# Recognizing a DUF1311 protein with a helical minibinder

A protein surface that mixes exposed backbone, greasy side chains and acidic groups poses an awkward chemical problem. A partner must cover the nonpolar parts while making up for the water it strips from the polar ones. Here that surface belongs to a DUF1311 domain-containing protein from Enterobacterales, and the partner is a 74-residue minibinder. Nothing has been assayed: all structures and effects on binding are a model's predictions.

Target sequence: MGVWLTLLLCAPAHAASFNCGLAEQADERAICADPYLSEQDVRLATTYHRLREHLLMGGRAALQDEQEAWLRQRRQCGADRACLQQQYTVRQQALDALYRQHRQPE

Starting binder: NLERRLRRVRRKLEFLFRDYGYFLKFYYRRFLRRMREAGSREEKRRERREYREKMRKGAKAALEQYERIMRELD

Folding the sequences together gives this model.
Amino acid sequence: MGVWLTLLLCAPAHAASFNCGLAEQADERAICADPYLSEQDVRLATTYHRLREHLLMGGRAALQDEQEAWLRQRRQCGADRACLQQQYTVRQQALDALYRQHRQPE
Amino acid sequence: NLERRLRRVRRKLEFLFRDYGYFLKFYYRRFLRRMREAGSREEKRRERREYREKMRKGAKAALEQYERIMRELD
């Protein structure tokens, strides 16, 4: 039991959408250290990229600039886990709503 | 068949207008915020110029896409 569980613990548990080995900012380090926040980050990035694929040139520009603004807002949380969690919860809801509005019918 | 083409064109136009609506809403809100945060007359002039240019580029892109969609009826 313990030997096999130890081998399974070598799997990456802290994979964020960004390179955690290069994380220098307090928010990035906190996200990488918290498996739940890391999972939320990957979910958000996945939604963002899928949404980007369903937008036209104007919508893509707006989405990209909106995401960059959100990342600056997230940065202000620093390592505050409650702040970071709130940022991900609210942003995920906003992206999900936008995705539902912009699904291409064909 | 013409009916099928008309339905396709309608759906594409609906999508275009939703995409353009999102573009308009986001940059309008950003412009208002940046104007409130601007601390000098020069900063405000820069924000107005940038907003006008963003609107011009977005309108051009939307018009080009509209024309592409409408050519499907030719």

The site comprises a target loop bearing Leu55 and Leu56, a helical stretch from Met57 to Glu66, and residues from Leu98 to the chain's end. The binder presents its first helix to this surface. Each round makes one or more changes to the binder and is judged against the running best, initially the starting design.

## The aromatic face of the first helix

Round 1 makes Phe15Val, and the predicted effect is negative. The binder's Phe15 rests against the target's Leu56, His102 and Gln104, whereas the valine variant cannot be placed with confidence. Valine is also nonpolar, but is probably too short to bridge the target's loop and its histidine.

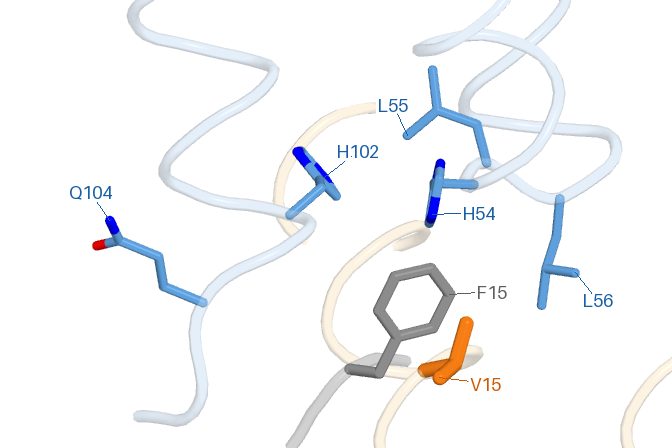
Phe15Val beside target His54, Leu55, Leu56, His102 and Gln104, with the old side chain gray, the new one orange and the target's residues blue, as in all the close-ups. Throughout, dashed lines are the polar contacts of just the one model drawn; the text goes by what most predictions agree on, which may be fewer bonds.

With Phe23Leu in round 2, computed binding goes down. The binder's ring lies over target Gly58, and no reliable binding mode emerges with leucine. Because glycine leaves its backbone exposed, a flat ring may cover it better than a branched chain can.

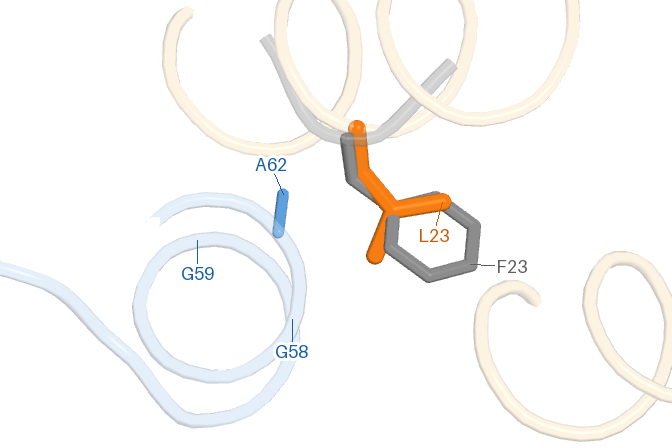
Phe23Leu near target Gly58, Gly59 and Ala62, with the variant laid onto the earlier pose.

Round 3 combines Phe15Arg, Tyr22Asp and Phe26Arg, with a negative predicted effect. The binder's Tyr22 touches target Gly59, Ala62, Leu63 and Leu98, and hydrogen bonds to Glu66 and the Leu63 backbone. Its Phe26 covers target Ala62, Asp65 and Glu66. Swapping these rings and Phe15 for charges leaves the complex uncertain, plausibly because so much nonpolar surface is lost, though no one change can be blamed.

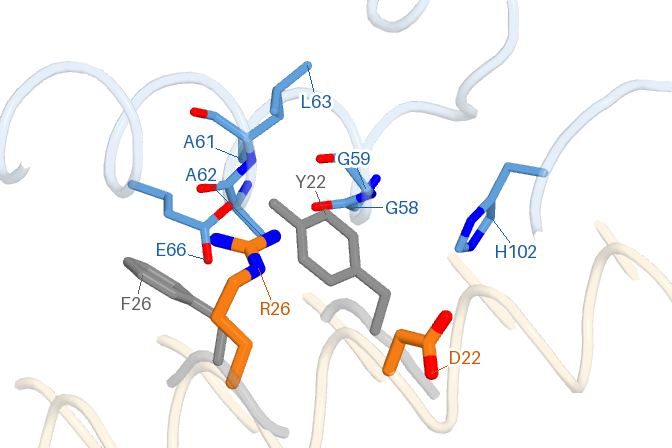
Tyr22Asp and Phe26Arg, overlaid on the earlier pose, among target Gly58, Gly59, Ala62, Leu63, Glu66 and His102.

Tyr27Trp follows in round 4 and sends computed binding down. The binder's tyrosine leans on target Ala62 and Asp65, hydrogen bonding to Asp65 and the backbone of Ala61 and Ala62. The variant has no dependable placement. Tryptophan is bulkier and lacks the hydroxyl, suggesting that aromatic character alone is insufficient here.

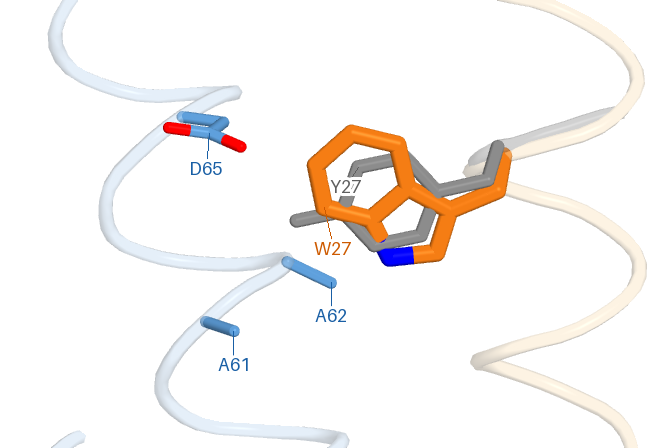
Tyr27Trp, overlaid on the earlier pose, beside target Ala61, Ala62 and Asp65.

For Phe15Glu, Asp19Glu and Arg30Lys in round 5, the predicted effect is negative. The binder's Asp19 hydrogen bonds to the target backbone at Leu56 and Gly59, while its Arg30 forms a salt bridge with target Asp65. Their replacements keep the charges but alter their geometry, and the ring at position 15 disappears too. Any of these could explain why the model cannot settle on a complex. The starting design remains the running best.

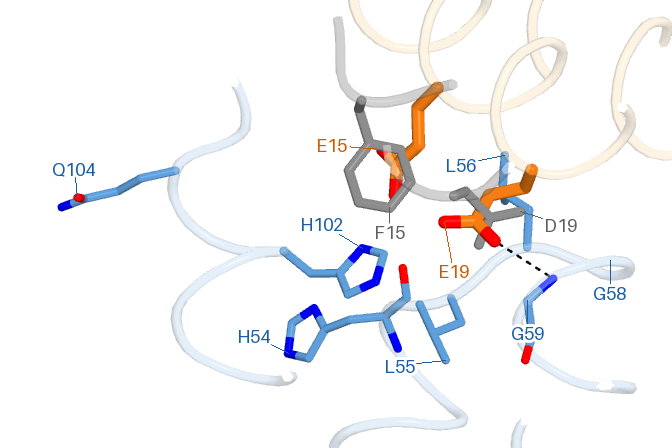
Asp19Glu and Phe15Glu near target Leu55, Leu56, Gly58, Gly59, His102 and Gln104.

## The target's tail and the neighbouring helical surface

Round 6 introduces Arg11Tyr, and computed binding goes up. The arginine touches target Pro105 and Glu106; the tyrosine touches only the proline, a ring that aromatic side chains often stack against. Elsewhere, binder Phe15 gains contact with target Leu55, while binder Arg18 and Tyr27 lose hydrogen bonds to the target backbone at Gln101 and Ala62, respectively. Better nonpolar packing may outweigh those losses. Tyr11 joins the running best.

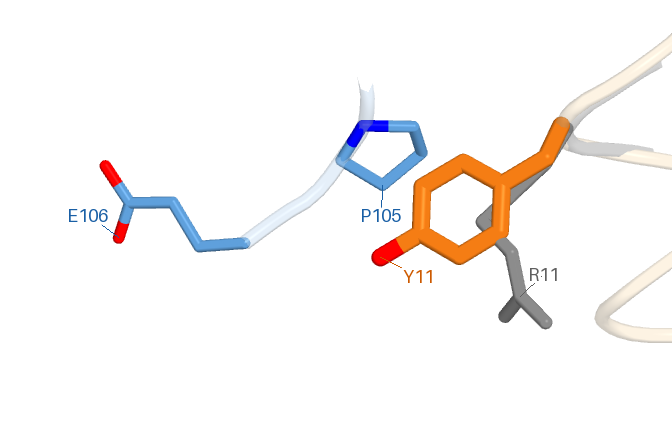
Arg11Tyr beside target Pro105 and Glu106.

In round 7, Tyr11Phe, Leu16Val and Phe26Tyr together have a strongly negative predicted effect. They remove a hydroxyl near target Pro105, shorten the side chain meeting target Leu56, and add a hydroxyl near target Ala62, Asp65 and Glu66. Each looks conservative, yet the combination yields no trustworthy pose, and the old contacts do not reveal why.

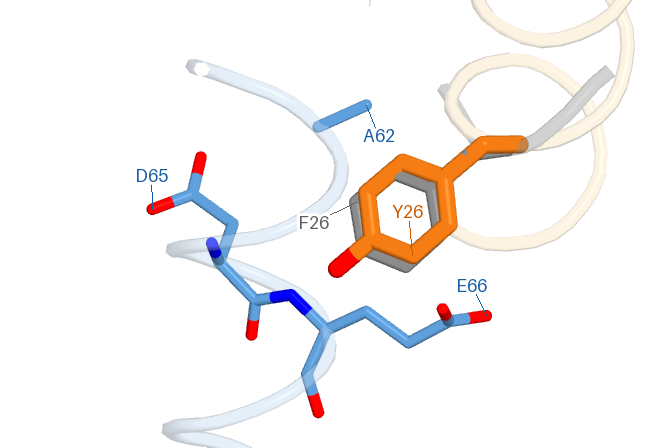
Phe26Tyr, overlaid on the earlier pose, beside target Ala62, Asp65 and Glu66.

Round 8 tries Leu16Lys, Tyr22Ile and Phe26Met, and computed binding goes down sharply. A charge replaces the leucine against target Leu56, and two rings over the target's helical surface become aliphatic. Isoleucine cannot make the hydrogen bonds of binder Tyr22, whose contacts now include target His102. These losses may all contribute to the variant's uncertain placement.

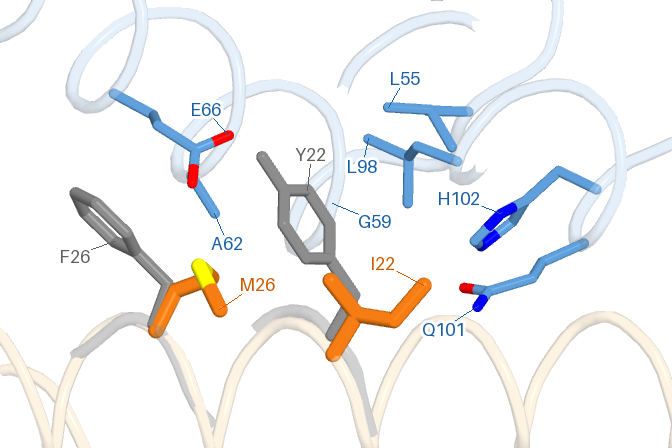
Tyr22Ile and Phe26Met, overlaid on the earlier pose, near target Gly59, Ala62, Glu66, Leu98 and His102.

The predicted effect of Arg18His, Phe26Ile and Ala61Val in round 9 is strongly negative. Binder Arg18 only grazes target Gln101 and His102, but Phe26 is well engaged, and the binder's Ala61, on its second helix, sits against target Met57. No convincing complex forms in the model. Lost ring packing or crowding at the methionine could be responsible, and both new branched residues are less at home in a helix. The running best still differs from the start only by Tyr11.

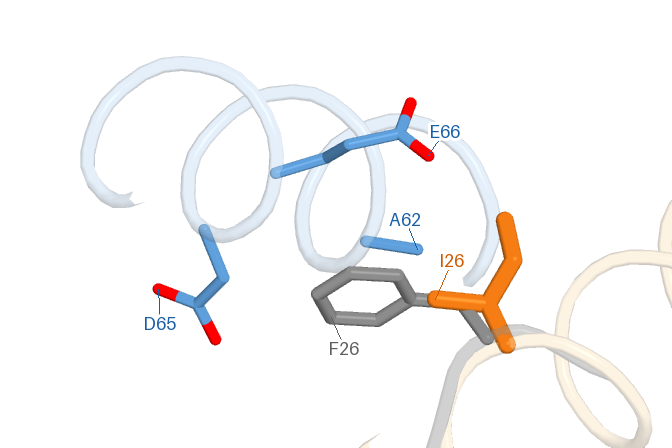
Phe26Ile, overlaid on the earlier pose, beside target Ala62, Asp65 and Glu66.

## The second helix and the polar contacts

Round 10 makes Gln65Glu, and the predicted effect is positive. The binder's glutamine merely brushes target Leu56, whereas glutamate settles against it. Binder Tyr27 also regains its hydrogen bond to the target's Ala62 backbone. A charge offers leucine nothing obvious, so the benefit may come from a small adjustment in how the helices sit. Glu65 is carried forward with Tyr11.

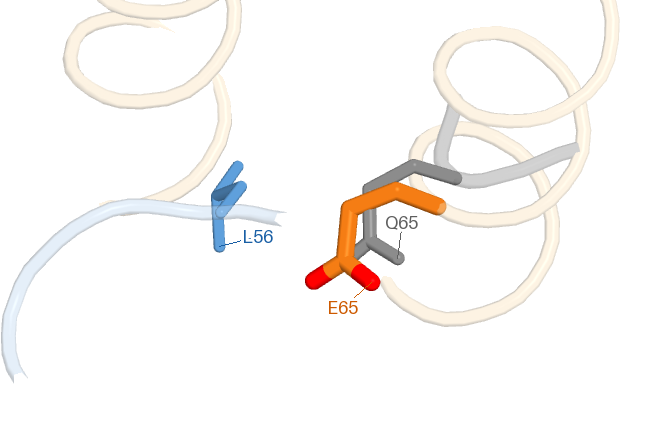
Gln65Glu beside target Leu56.

Arg18Tyr, Tyr27Gln and Arg30Ala make up round 11, where computed binding goes down by a wide margin. Binder Arg18 is by now hydrogen bonded to the target's Gln101 backbone again, and Tyr27 and Arg30 both engage target Asp65. The variant's position is unresolved. Alanine cannot form the salt bridge and glutamine lacks tyrosine's ring and reach, so weakened recognition of the aspartate is one plausible cause.

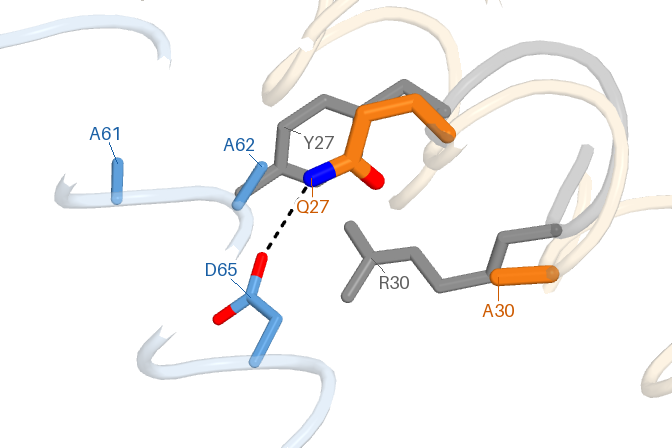
Tyr27Gln and Arg30Ala beside target Ala61, Ala62 and Asp65.

Round 12 tests Asp19Thr alone, with a large negative predicted effect. The binder's aspartate touches target Leu56 and hydrogen bonds to the backbone there and at Gly59; with threonine, the model loses confidence in the complex. A short carboxylate is well suited to accepting bonds from backbone NH groups where a helix begins. Threonine's neutral hydroxyl probably cannot reproduce that arrangement.

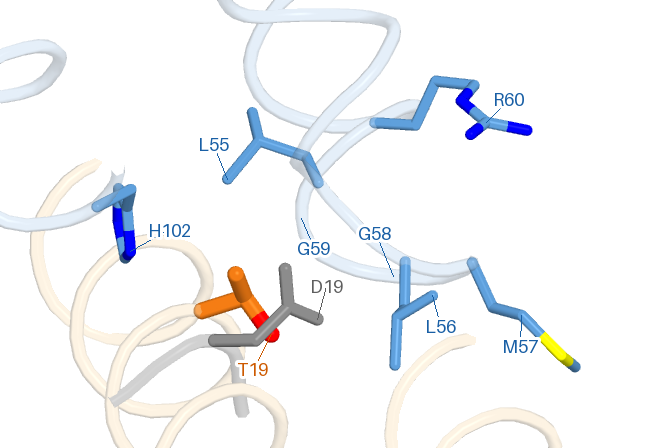
Asp19Thr beside the target segment from Leu55 to Arg60, with target His102 nearby.

After Lys54Arg in round 13, computed binding is essentially unchanged. The binder's lysine scarcely reaches target Asp65, while arginine makes a salt bridge with it. That carboxylate already has partners in binder Tyr27 and Arg30, and another may do little more than repay the cost of displacing water. The running best keeps Lys54.

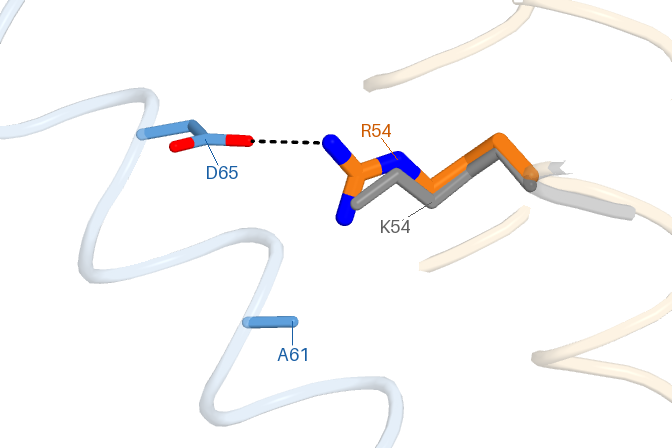
Lys54Arg near target Ala61 and Asp65.

Round 14 brings Asp19Glu, Tyr22Asp and Ala61Glu, and computed binding goes down steeply. The carboxylate facing the target's Leu56 and Gly59 backbone gains a longer stem, an acid replaces the ring near target Leu63 and Glu66, and another acid replaces the alanine against target Met57. The model finds no secure arrangement. Charge repulsion and burial of charged groups are plausible costs, but cannot be separated here.

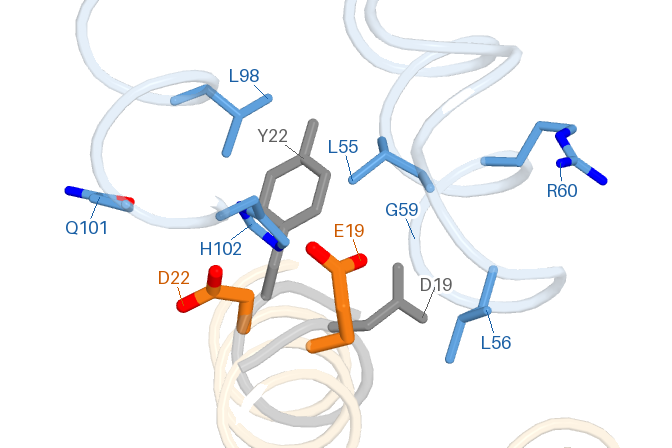
Asp19Glu and Tyr22Asp, overlaid on the earlier pose, near target Leu56, Gly59, Arg60, Leu98 and His102.

Tyr11Leu, Leu16Lys and Asp19Thr, in round 15, have a strongly negative predicted effect. They replace side chains that meet target Pro105, Leu56 and the backbone near Gly59, and leave the docking in doubt. Asp19Thr does similar harm alone, so this round says little about its companions.

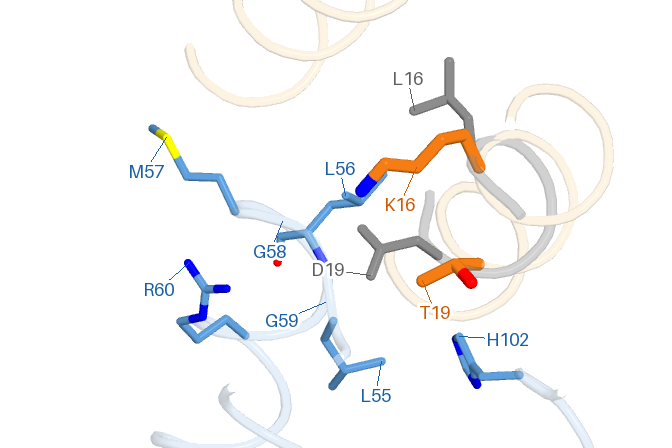
Asp19Thr and Leu16Lys, overlaid on the earlier pose, beside target Leu55 to Arg60 and His102.

With Phe23Leu, Phe26His and Tyr27Glu in round 16, computed binding goes down heavily. The original rings cover the target from Gly58 to Glu66, and without them no clear binding mode remains. Phe23Leu is already unfavorable alone; histidine adds polarity over target Ala62, and glutamate may repel target Asp65. The running best stays as round 10 left it.

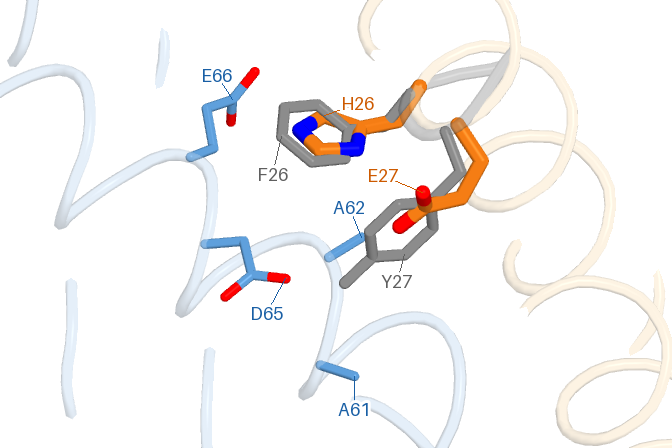
Phe26His and Tyr27Glu, overlaid on the earlier pose, beside target Ala61, Ala62, Asp65 and Glu66.

## Around the target's Leu56 and Met57

Round 17 makes Phe15Gln, and the predicted effect is negative. In the running best, the ring nestles among target His54, Leu55, Leu56 and His102. Glutamine retains a modelled pose but only skims His54, Leu56 and His102. Together with the valine result, this suggests that the position needs a broad nonpolar surface.

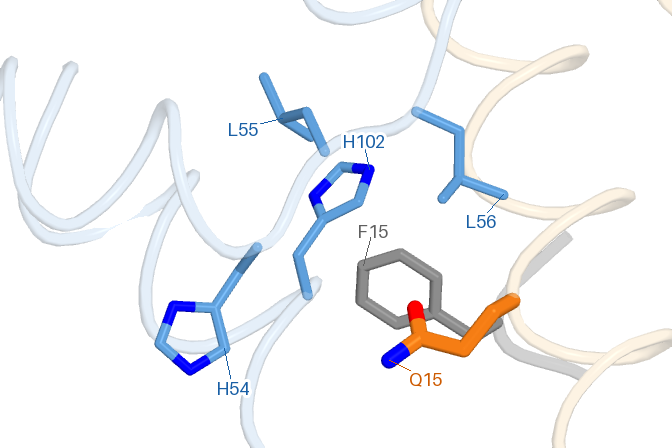
Phe15Gln among target His54, Leu55, Leu56 and His102.

Round 18 combines Glu47Val, Lys57Phe and Glu67Arg, and computed binding goes up. None of the old side chains holds a steady contact with the target, nor does the new Val47 or Arg67. Binder Phe57, however, lies against target Met57 and Ala61, and methionine is a good partner for an aromatic ring. Meanwhile binder Phe15 loses target Leu55, and Tyr27 loses its bond to the target's Ala62 backbone. The new packing is a plausible source of the gain, although no variant isolates it. All three changes enter the running best.

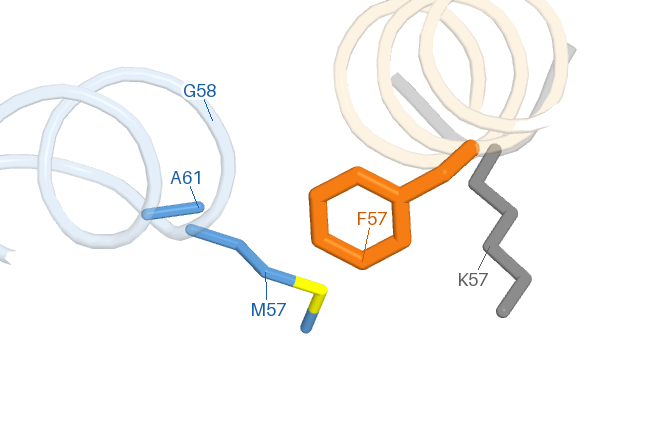
Lys57Phe beside target Met57, Gly58 and Ala61.

For Tyr22Val, Phe23Tyr and Glu65Ile in round 19, the predicted effect is strongly negative. Valine lacks the reach and hydroxyl with which binder Tyr22 engages target Leu63, Glu66 and Leu98. The other changes alter the side chains against target Gly58 and Leu56. With no credible complex to inspect, the loss of Tyr22 is only a likely contributor, and the changes are dropped.

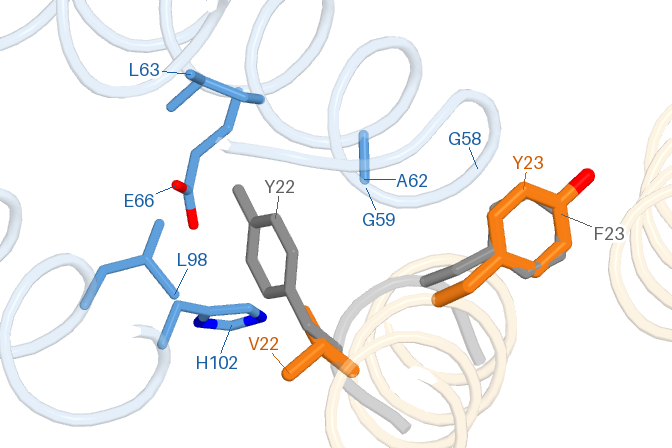
Tyr22Val and Phe23Tyr, overlaid on the earlier pose, near target Gly58, Gly59, Ala62, Leu63, Glu66 and Leu98.

## The interface as a whole

The best design overall comes from round 18 and carries Arg11Tyr, Glu47Val, Lys57Phe, Gln65Glu and Glu67Arg. Its predicted binding is far better than that of the start, and its interface is modelled with confidence.

Final binder: NLERRLRRVRYKLEFLFRDYGYFLKFYYRRFLRRMREAGSREEKRRVRREYREKMRFGAKAALEEYRRIMRELD

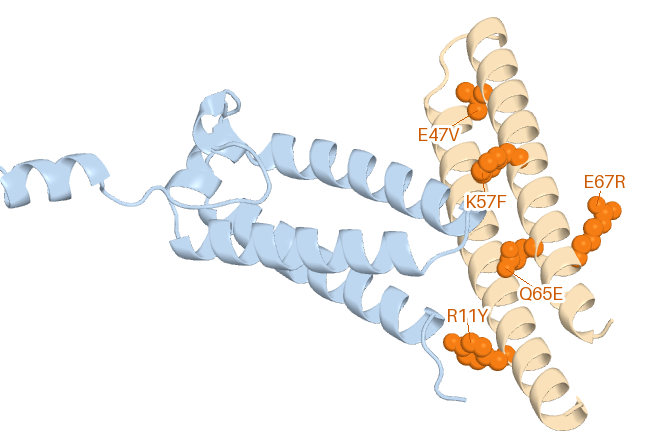
The final complex, with the target pale blue, the binder pale orange and side chains that differ from the start as orange spheres.

The predictions favor a binder whose first helix combines aromatic packing with precisely placed polar groups. Single changes support Phe15 between the target's Leu56 and histidines, Phe23 over target Gly58, Tyr27 against target Ala62 and Asp65, and above all Asp19 at the target's exposed backbone. Binder Leu16, Tyr22, Phe26 and Arg30 add nonpolar cover, hydrogen bonds and a salt bridge. They appear worth keeping, though they are only ever changed in combination.

The predicted gains come at the margins. On the second helix, the favored design surrounds target Met57 with Phe57 and a small Ala61, and sets Glu65 against target Leu56. Tyrosine is preferred to arginine at binder position 11, although it is not among the final interface's main contacts. The predictions argue against trading the central rings for small or charged side chains, enlarging Tyr27 to tryptophan, or replacing Asp19, and they show no clear reward for a further salt bridge to target Asp65.